Engineer: The target is a lipocalin/cytosolic fatty-acid binding domain-containing protein from Curculionidae.

Target sequence: MSKLVGKYTHVRSENLDEYFKAVGVPYIPRKMMCASNPTIDISKSDDGKWTINTSTLFRTSTYTFNLGEEYEENMPGVVIKCTANLSDDKLIIECVSPDNSKVLRVYETTDDGMTITYKHEASGKEAVRHFKRTE

Starting antibody Fv, numbered sequentially along each chain: VH: EVQLVQSGAEVKKPGSSVKVSCKASGGTFSEFTYSWVRQAPGQGLEWMGVIIPAYGSTNYAQKFQGRVTITADESTSTAYMELSSLRSEDTAVYYCARTLNDDDKDEGITYWGQGTLVTVSS VL: NFMLTQPHSVSESPGKTVTISCTRSSGDIFWAGVQWYQQRPGSAPTTVIYDGFFRPSGVPDRFSGSIDSSSNSASLTISGLKTEDEADYYCQSRRFFSRFSVFGGGTKLTVL

The two are predicted to dock like this:
Amino acid sequence: MSKLVGKYTHVRSENLDEYFKAVGVPYIPRKMMCASNPTIDISKSDDGKWTINTSTLFRTSTYTFNLGEEYEENMPGVVIKCTANLSDDKLIIECVSPDNSKVLRVYETTDDGMTITYKHEASGKEAVRHFKRTE
Amino acid sequence: EVQLVQSGAEVKKPGSSVKVSCKASGGTFSEFTYSWVRQAPGQGLEWMGVIIPAYGSTNYAQKFQGRVTITADESTSTAYMELSSLRSEDTAVYYCARTLNDDDKDEGITYWGQGTLVTVSS
Amino acid sequence: NFMLTQPHSVSESPGKTVTISCTRSSGDIFWAGVQWYQQRPGSAPTTVIYDGFFRPSGVPDRFSGSIDSSSNSASLTISGLKTEDEADYYCQSRRFFSRFSVFGGGTKLTVL
């Protein structure tokens, strides 16, 4: 089931500032990330690879991965190891930074779009970004 | 108004442990992060670790991993740093510091305690 | 896992301007953030610049901070130098997604 495949535009966020604060994102980049309105393009190739493109006014990132296989995400100043799995129509990405901090991103469809739920293991803090589908 | 008051100077033998206290006043204790930084005589500042009392999480510099324990007691508004297996090179002034983060604009401002001299001699 | 490199010492005459650099060995210094501290002899450090650019209340406006992304460095600039500015100056930066921190080696400012 690939209901997540599509294009999405950011609508609103909940608790994002408190989440990034708990994760340890410094003030300036934290405010930039909270003020961003990403556009997300989720695609799946015939061979089963997933690609997530995230675009903001500040940067564009693209990650291509196989489910269950570790891949790397490049954040400014850090490389994060991630593994994505599909469970109950949710795409769940578990990431571990070099100092063993664990975070989850859960992609889930809604009636007219998608949510991304962010979970930080150490603090128990969570945040949500809400998206509407554009394609 | 933010104040950090540390416990007094200590003289220790090699192989022993030291526990330095840092009493905080001003603001709500758990709305801050608490760091420990030391400075050997004539040397620069060296970061040791941090506690975030609201989350109960700690992070330590690799050099001190296994020897340092940072704790916090909200009921007394006090942070603690314990360093074990002391050596002569651990002789330093130990500072506690806290970051005021209940105002987003002031997250990066660090307020420092007066320092605690720990002398390790045989 | 990074280092912050500062010049060991700088000197300049009263009334002049000095710039103290802080170069980060890896990872984007702008996104990691930078703090600047002043430490006078026998005293605890105090914050003079936070998040690369901002002055705490009570710090004179002749203190300023900047970031040069091309060299991955931050600078503390002190204009209108006064003898009271003679001190050690430290930069500090963090690992992204962490409160783990590193200090630069420090810069001794002499006002002659």

Analyst: All the structures and binding outcomes here are computed predictions, and none is an experimental measurement.

Engineer: What does VH K105Y do?

Analyst: Computed binding stays about the same. Neither lysine nor tyrosine keeps a steady contact with the target from this CDR-H3 position. VH E107 and VL F54 come to rest against target Y27, with no evident benefit, so the starting design remains the baseline.

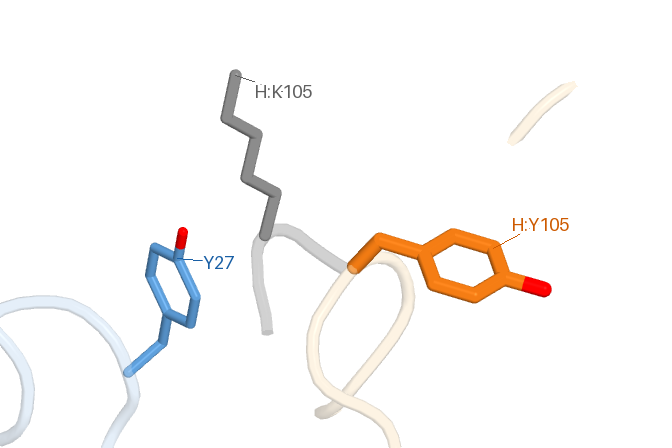
VH K105Y is shown with target Y27, with the old side chain in gray, the new one in orange and the target in blue. The close-ups each come from a single predicted structure, whose polar contacts are dashed; the text follows the consensus of the predictions, so the two can differ.

Engineer: How about VH S57T + VL F53I?

Analyst: The pair comes out ahead in the prediction and becomes the baseline. In CDR-H2, serine has no lasting contact, whereas threonine, with its extra methyl group, sits against target A122. In CDR-L2, isoleucine keeps the hydrophobic contact that phenylalanine makes with target I28. VH E107 also meets target Y27. The added packing may help, but because the mutations come together, neither can be credited alone.

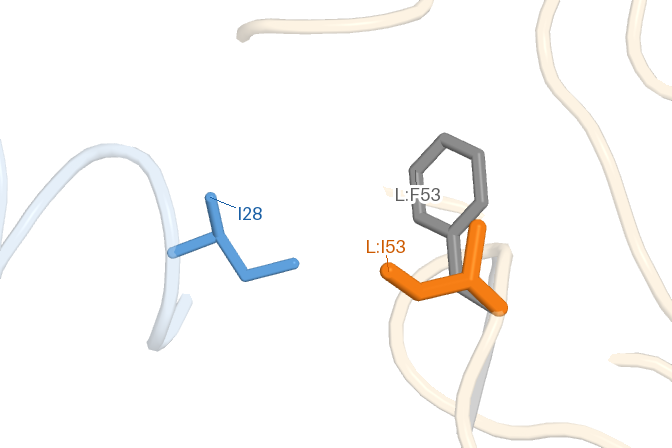
VL F53I is shown with target I28.

Engineer: What happens with VL A32G?

Analyst: Computed binding goes up, and glycine joins the baseline. Both residues only graze target P26 from CDR-L1. Elsewhere, VL F30 gains target P29 and VL F54 gains target Y27, while VH E107 loses target Y27 and R30, and VL F97 loses target V25. Removing the methyl group may let the neighboring aromatic residues settle better, though the direct contact does not explain the gain.

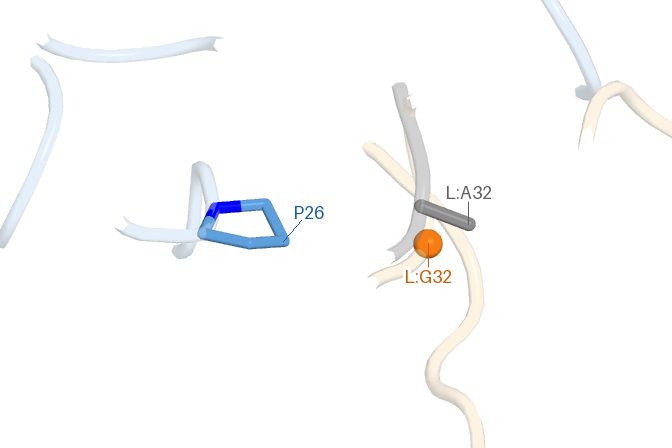
VL A32G is shown with target P26.

Engineer: And VH D102P, in CDR-H3?

Analyst: It comes out level in the prediction, so aspartate stays. Aspartate hardly reaches target K21, while proline forms a hydrogen bond to it through its backbone. However, VH N101 loses its own backbone bond to that lysine, so one bond may simply replace another.

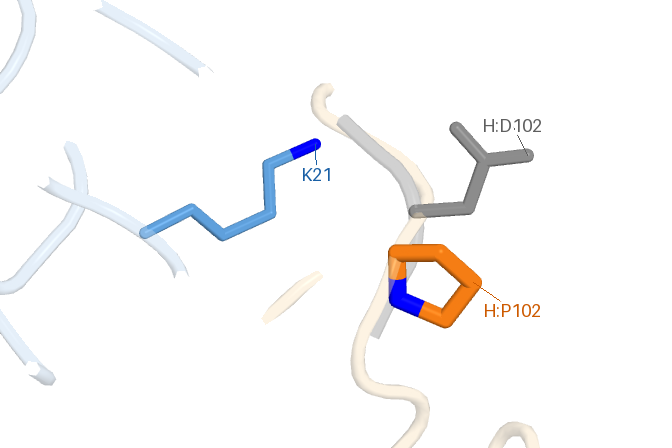
VH D102P is shown with target K21.

Engineer: What is the effect of VL D51G?

Analyst: By the model, this design is about as likely to bind as the baseline, which stands. The CDR-L2 aspartate lies against target Y27, whereas glycine only brushes target I28. VH D104 gains salt bridges to target K21 and R30 but also approaches the like charge of target D17. These gains and losses may cancel.

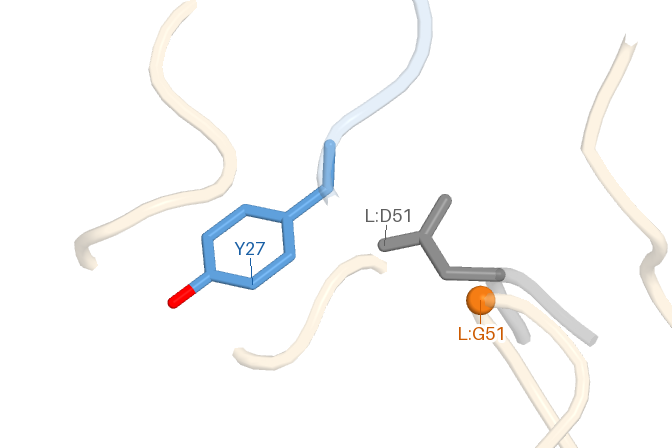
VL D51G is shown with target Y27.

Engineer: How does VL S98I fare?

Analyst: It comes out behind in the prediction and is dropped. In CDR-L3, serine lightly touches target V23, G24 and D99. Isoleucine presses against target D99, while VL R99 loses its contact with target G24 and VH N101 loses its bond to target K21. A bulky hydrocarbon is probably a poor neighbor for a carboxylate, which prefers water or a hydrogen-bond donor.

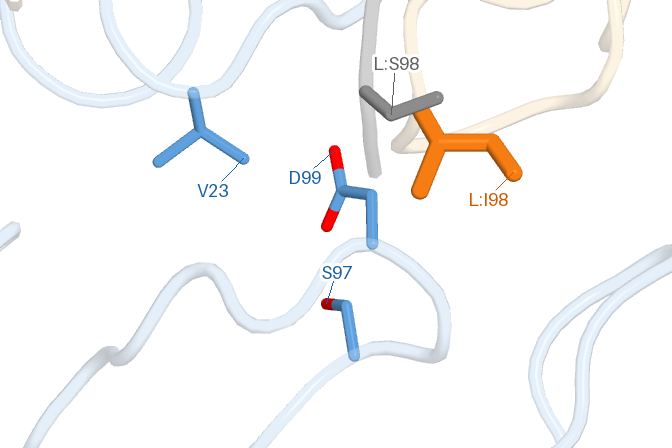
VL S98I is shown with target V23, S97 and D99.

Engineer: What about VH Y55L?

Analyst: Computed binding goes down, so the baseline keeps tyrosine. This CDR-H2 residue covers target A22 and S123, while leucine reaches only S123. The broad, flat ring seems to span the two residues in a way the shorter, branched side chain cannot.

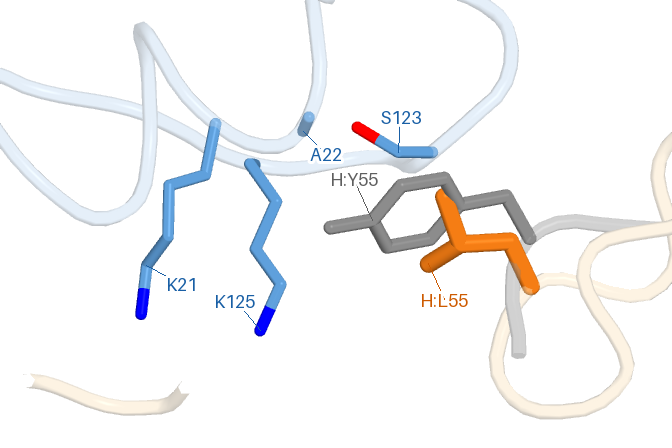
VH Y55L is shown with target K21, A22, S123 and K125.

Engineer: Where does VL F96V land?

Analyst: About even with the baseline in the prediction, and it is not carried forward. The CDR-L3 phenylalanine touches a hydrophobic patch of target V25, M33, M75 and V78, of which valine keeps only V78. Neighbors may make up the difference, since VL W31 picks up target V25 and VL F97 picks up target V25 and M75.

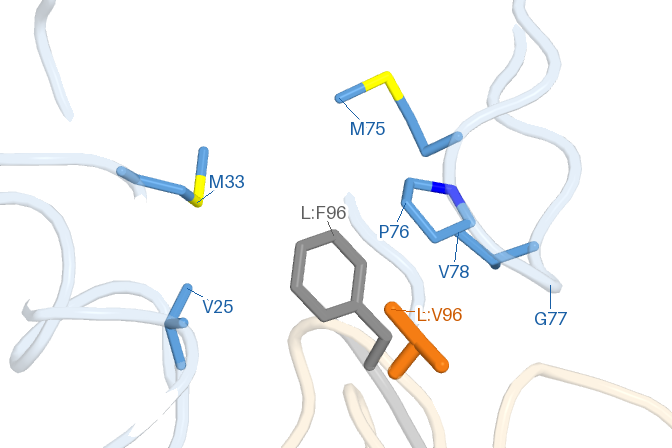
VL F96V is shown with target V25, M33, M75, P76, G77 and V78.

Engineer: What does VL R94K do?

Analyst: Computed binding hardly moves, and arginine stays. Both CDR-L3 side chains donate a hydrogen bond to the backbone of target G24. Lysine also leans on target P26, and VH E107 gains a salt bridge to target R30, but these additions bring no clear advantage.

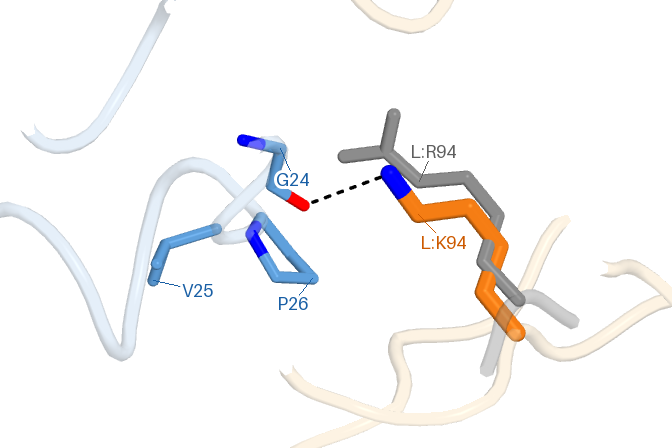
VL R94K is shown with target G24, V25 and P26.

Engineer: And VL S98T?

Analyst: The prediction is essentially a tie, so serine is retained. Threonine turns serine's glancing contact with target D99 into closer packing, as isoleucine does. It is smaller than isoleucine and keeps a hydroxyl group, which may be why it is tolerated beside the charge.

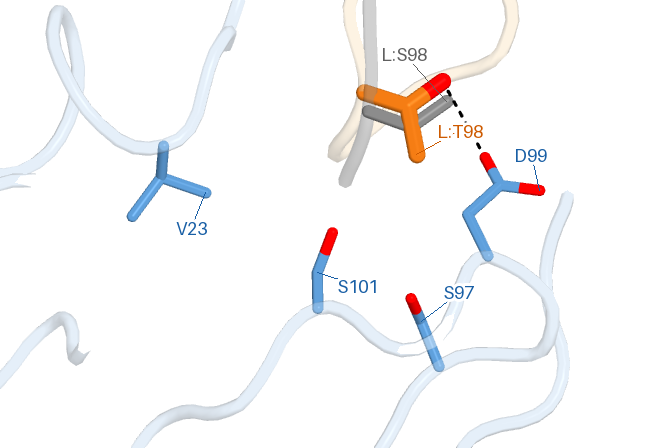
VL S98T is shown with target V23, S97, D99 and S101.

Engineer: How does VL R94W compare?

Analyst: It is neither more nor less likely to bind, by the model, and the baseline is unchanged. Tryptophan preserves arginine's hydrogen bond to the target G24 backbone and adds contact with target P26. VL D28 also reaches target P76, and VL W31 reaches target V25. The tie suggests that this position does not need a positive charge.

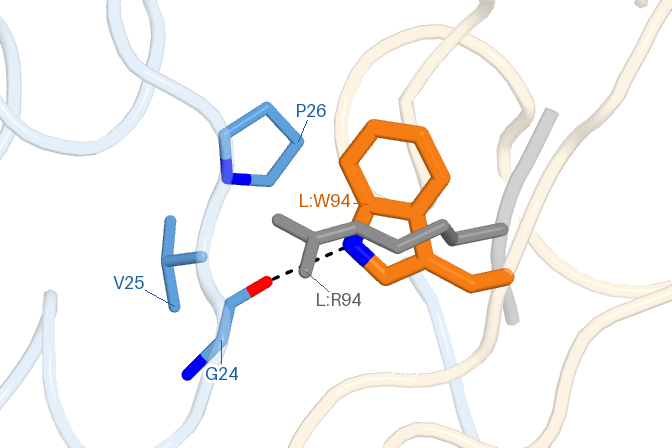
VL R94W is shown with target G24, V25 and P26.

Engineer: What happens with VH D106M + VL S98R?

Analyst: Computed binding goes down sharply, and neither mutation is kept. In CDR-H3, aspartate rests on target Y27, while methionine finds no stable partner. In CDR-L3, arginine replaces serine's light touch with packing and a salt bridge to target D99. VH D104 also gains a salt bridge to target K31, though it nears the like charge of target D17. Losing the Y27 contact or accommodating the long arginine could outweigh the new bridges, but the pair does not separate these possibilities.

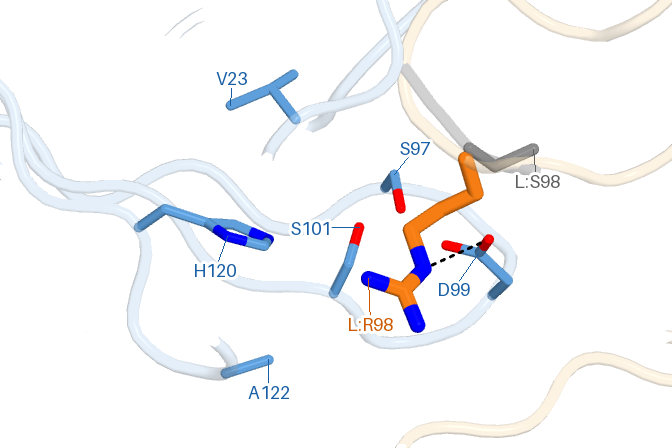
VL S98R is shown with target V23, S97, D99, S101, H120 and A122.

Engineer: What about VL G32Y?

Analyst: This design is less likely to bind, by the model, so glycine stays. Where glycine just skims target P26, tyrosine lies against target P76 and G77 and hydrogen-bonds to the backbone of target P76, G77 and V78. Those added contacts do not explain the decline. Since glycine also outperforms alanine, a side chain here may interfere with how the loop settles.

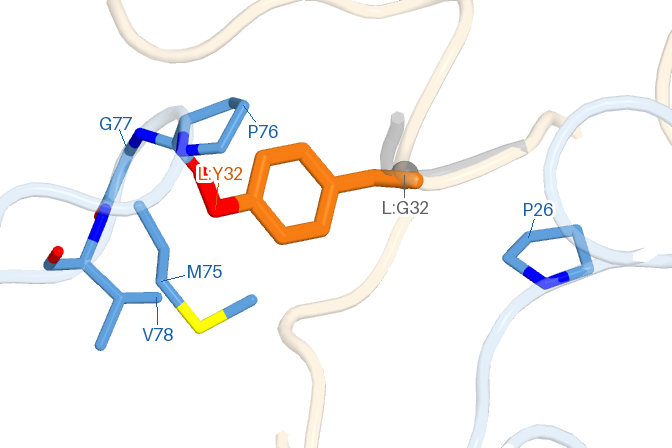
VL G32Y is shown with target P26, M75, P76, G77 and V78.

Engineer: How does VL F96G do?

Analyst: Computed binding is about unchanged, and the baseline keeps phenylalanine. Glycine gives up the ring's packing against target V25, M33, M75 and V78, leaving faint contacts with target P76, G77 and V78. VL F97 gains target V25 while losing target I80, and VH E107 engages target Y27 and R30. As with valine, rearrangement elsewhere may compensate for the missing ring.

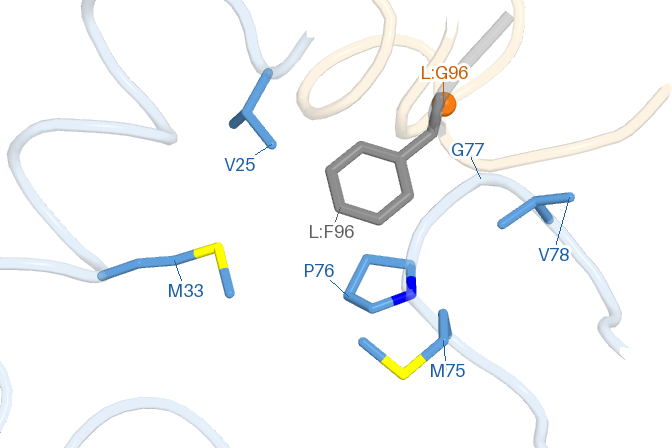
VL F96G is shown with target V25, M33, M75, P76, G77 and V78.

Engineer: And VL W31F, in CDR-L1?

Analyst: It draws level in the prediction and is not adopted. Tryptophan contacts target P29, M33 and P76, while phenylalanine keeps the prolines and loses the methionine. Aromatic faces pair well with proline rings, and the smaller ring appears sufficient for that.

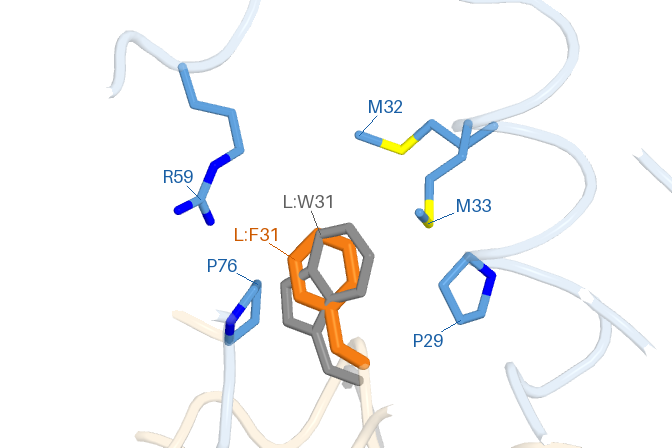
VL W31F is shown with target P29, M32, M33, R59 and P76.

Engineer: What is the effect of VL F97T?

Analyst: The model finds it about equally likely to bind, so phenylalanine remains. The ring touches target V23, I80, S97 and V103, while threonine retains only V23. Further along CDR-L3, VL R99 gains hydrogen bonds to the backbone of target A22 and V23, and VL F100 meets target D99. These may offset the lost hydrophobic packing.

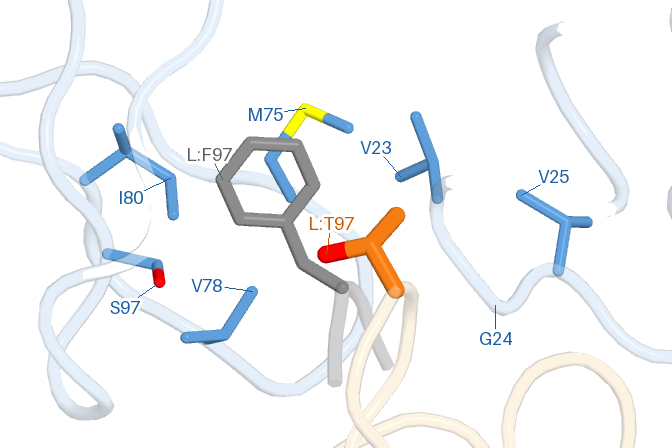
VL F97T is shown with target V23, G24, V25, M75, V78, I80 and S97.

Engineer: How about VL R94Y?

Analyst: It comes out ahead in the prediction and becomes the baseline. Tyrosine keeps arginine's hydrogen bond to the target G24 backbone and adds packing against target P26. Lysine and tryptophan do both without a gain, so those contacts alone are not the explanation. Here VL F96 also gains target V23 and G24, and VL W31 gains target V25, as it does with tryptophan. Tyrosine's shape may hold the bond while seating the surrounding loop better.

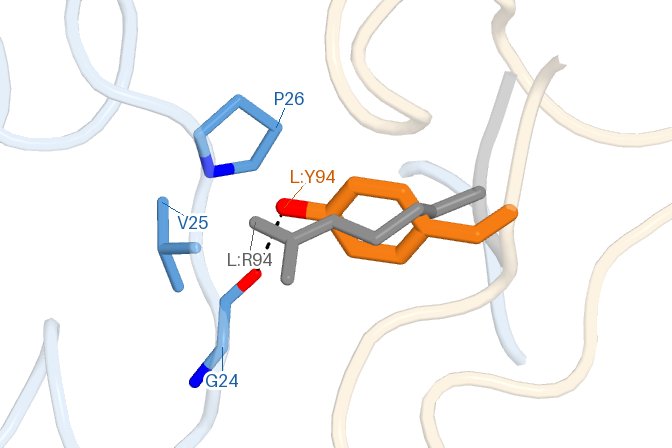
VL R94Y is shown with target G24, V25 and P26.

Engineer: Which design is best overall?

Analyst: The one carrying VH S57T + VL A32G + VL F53I + VL R94Y. It comes out far ahead of the starting design in the prediction, and its interface is modelled with confidence.

Its sequence: VH: EVQLVQSGAEVKKPGSSVKVSCKASGGTFSEFTYSWVRQAPGQGLEWMGVIIPAYGTTNYAQKFQGRVTITADESTSTAYMELSSLRSEDTAVYYCARTLNDDDKDEGITYWGQGTLVTVSS VL: NFMLTQPHSVSESPGKTVTISCTRSSGDIFWGGVQWYQQRPGSAPTTVIYDGIFRPSGVPDRFSGSIDSSSNSASLTISGLKTEDEADYYCQSYRFFSRFSVFGGGTKLTVL

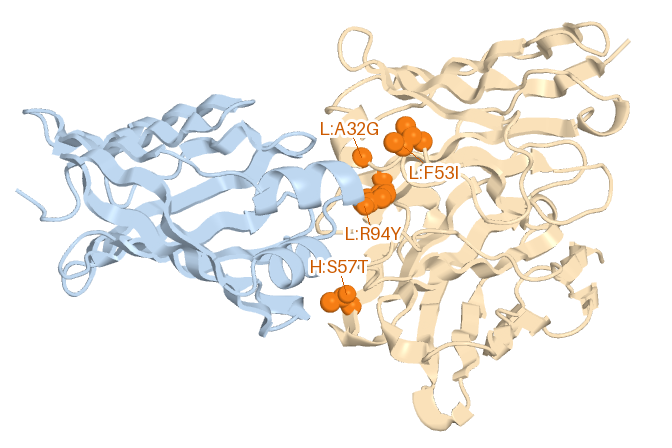
The whole final complex is shown with the target in pale blue, the binder in pale orange and the side chains that differ from the start as orange spheres.

Engineer: What does this target want from a binder?

Analyst: The predictions favor aromatic and other hydrophobic side chains over the target stretch from V23 to M33 and the patch around target M75, P76, V78 and I80. VL F30, I53 and F54 gather around target I28, VL W31 spans target P29 and P76, and VL F96 and F97 cover target V23, M75 and V78. Parts of this surface are forgiving, as VL positions 31, 96 and 97 each accept a smaller residue when changed singly.

The clearer preferences are for tyrosine at VL 94, bonded to the target G24 backbone, tyrosine over leucine at VH 55, across target A22 and S123, and glycine at VL 32. Beside target D99, VL 98 does best with a small hydroxyl-bearing residue, serine or threonine. VH T57 and VL I53 are favored as a pair. In the best design, acidic CDR-H3 residues complement the target's positive charges, with VH D102 at target K21 and VH D103 at target R30, although proline is tolerated at VH 102.

The predictions argue against isoleucine at VL 98, tyrosine at VL 32, leucine at VH 55 and the combination VH D106M + VL S98R. They also caution against choosing a mutation for its new contacts alone, since a design can gain hydrogen bonds or salt bridges while its computed binding goes down.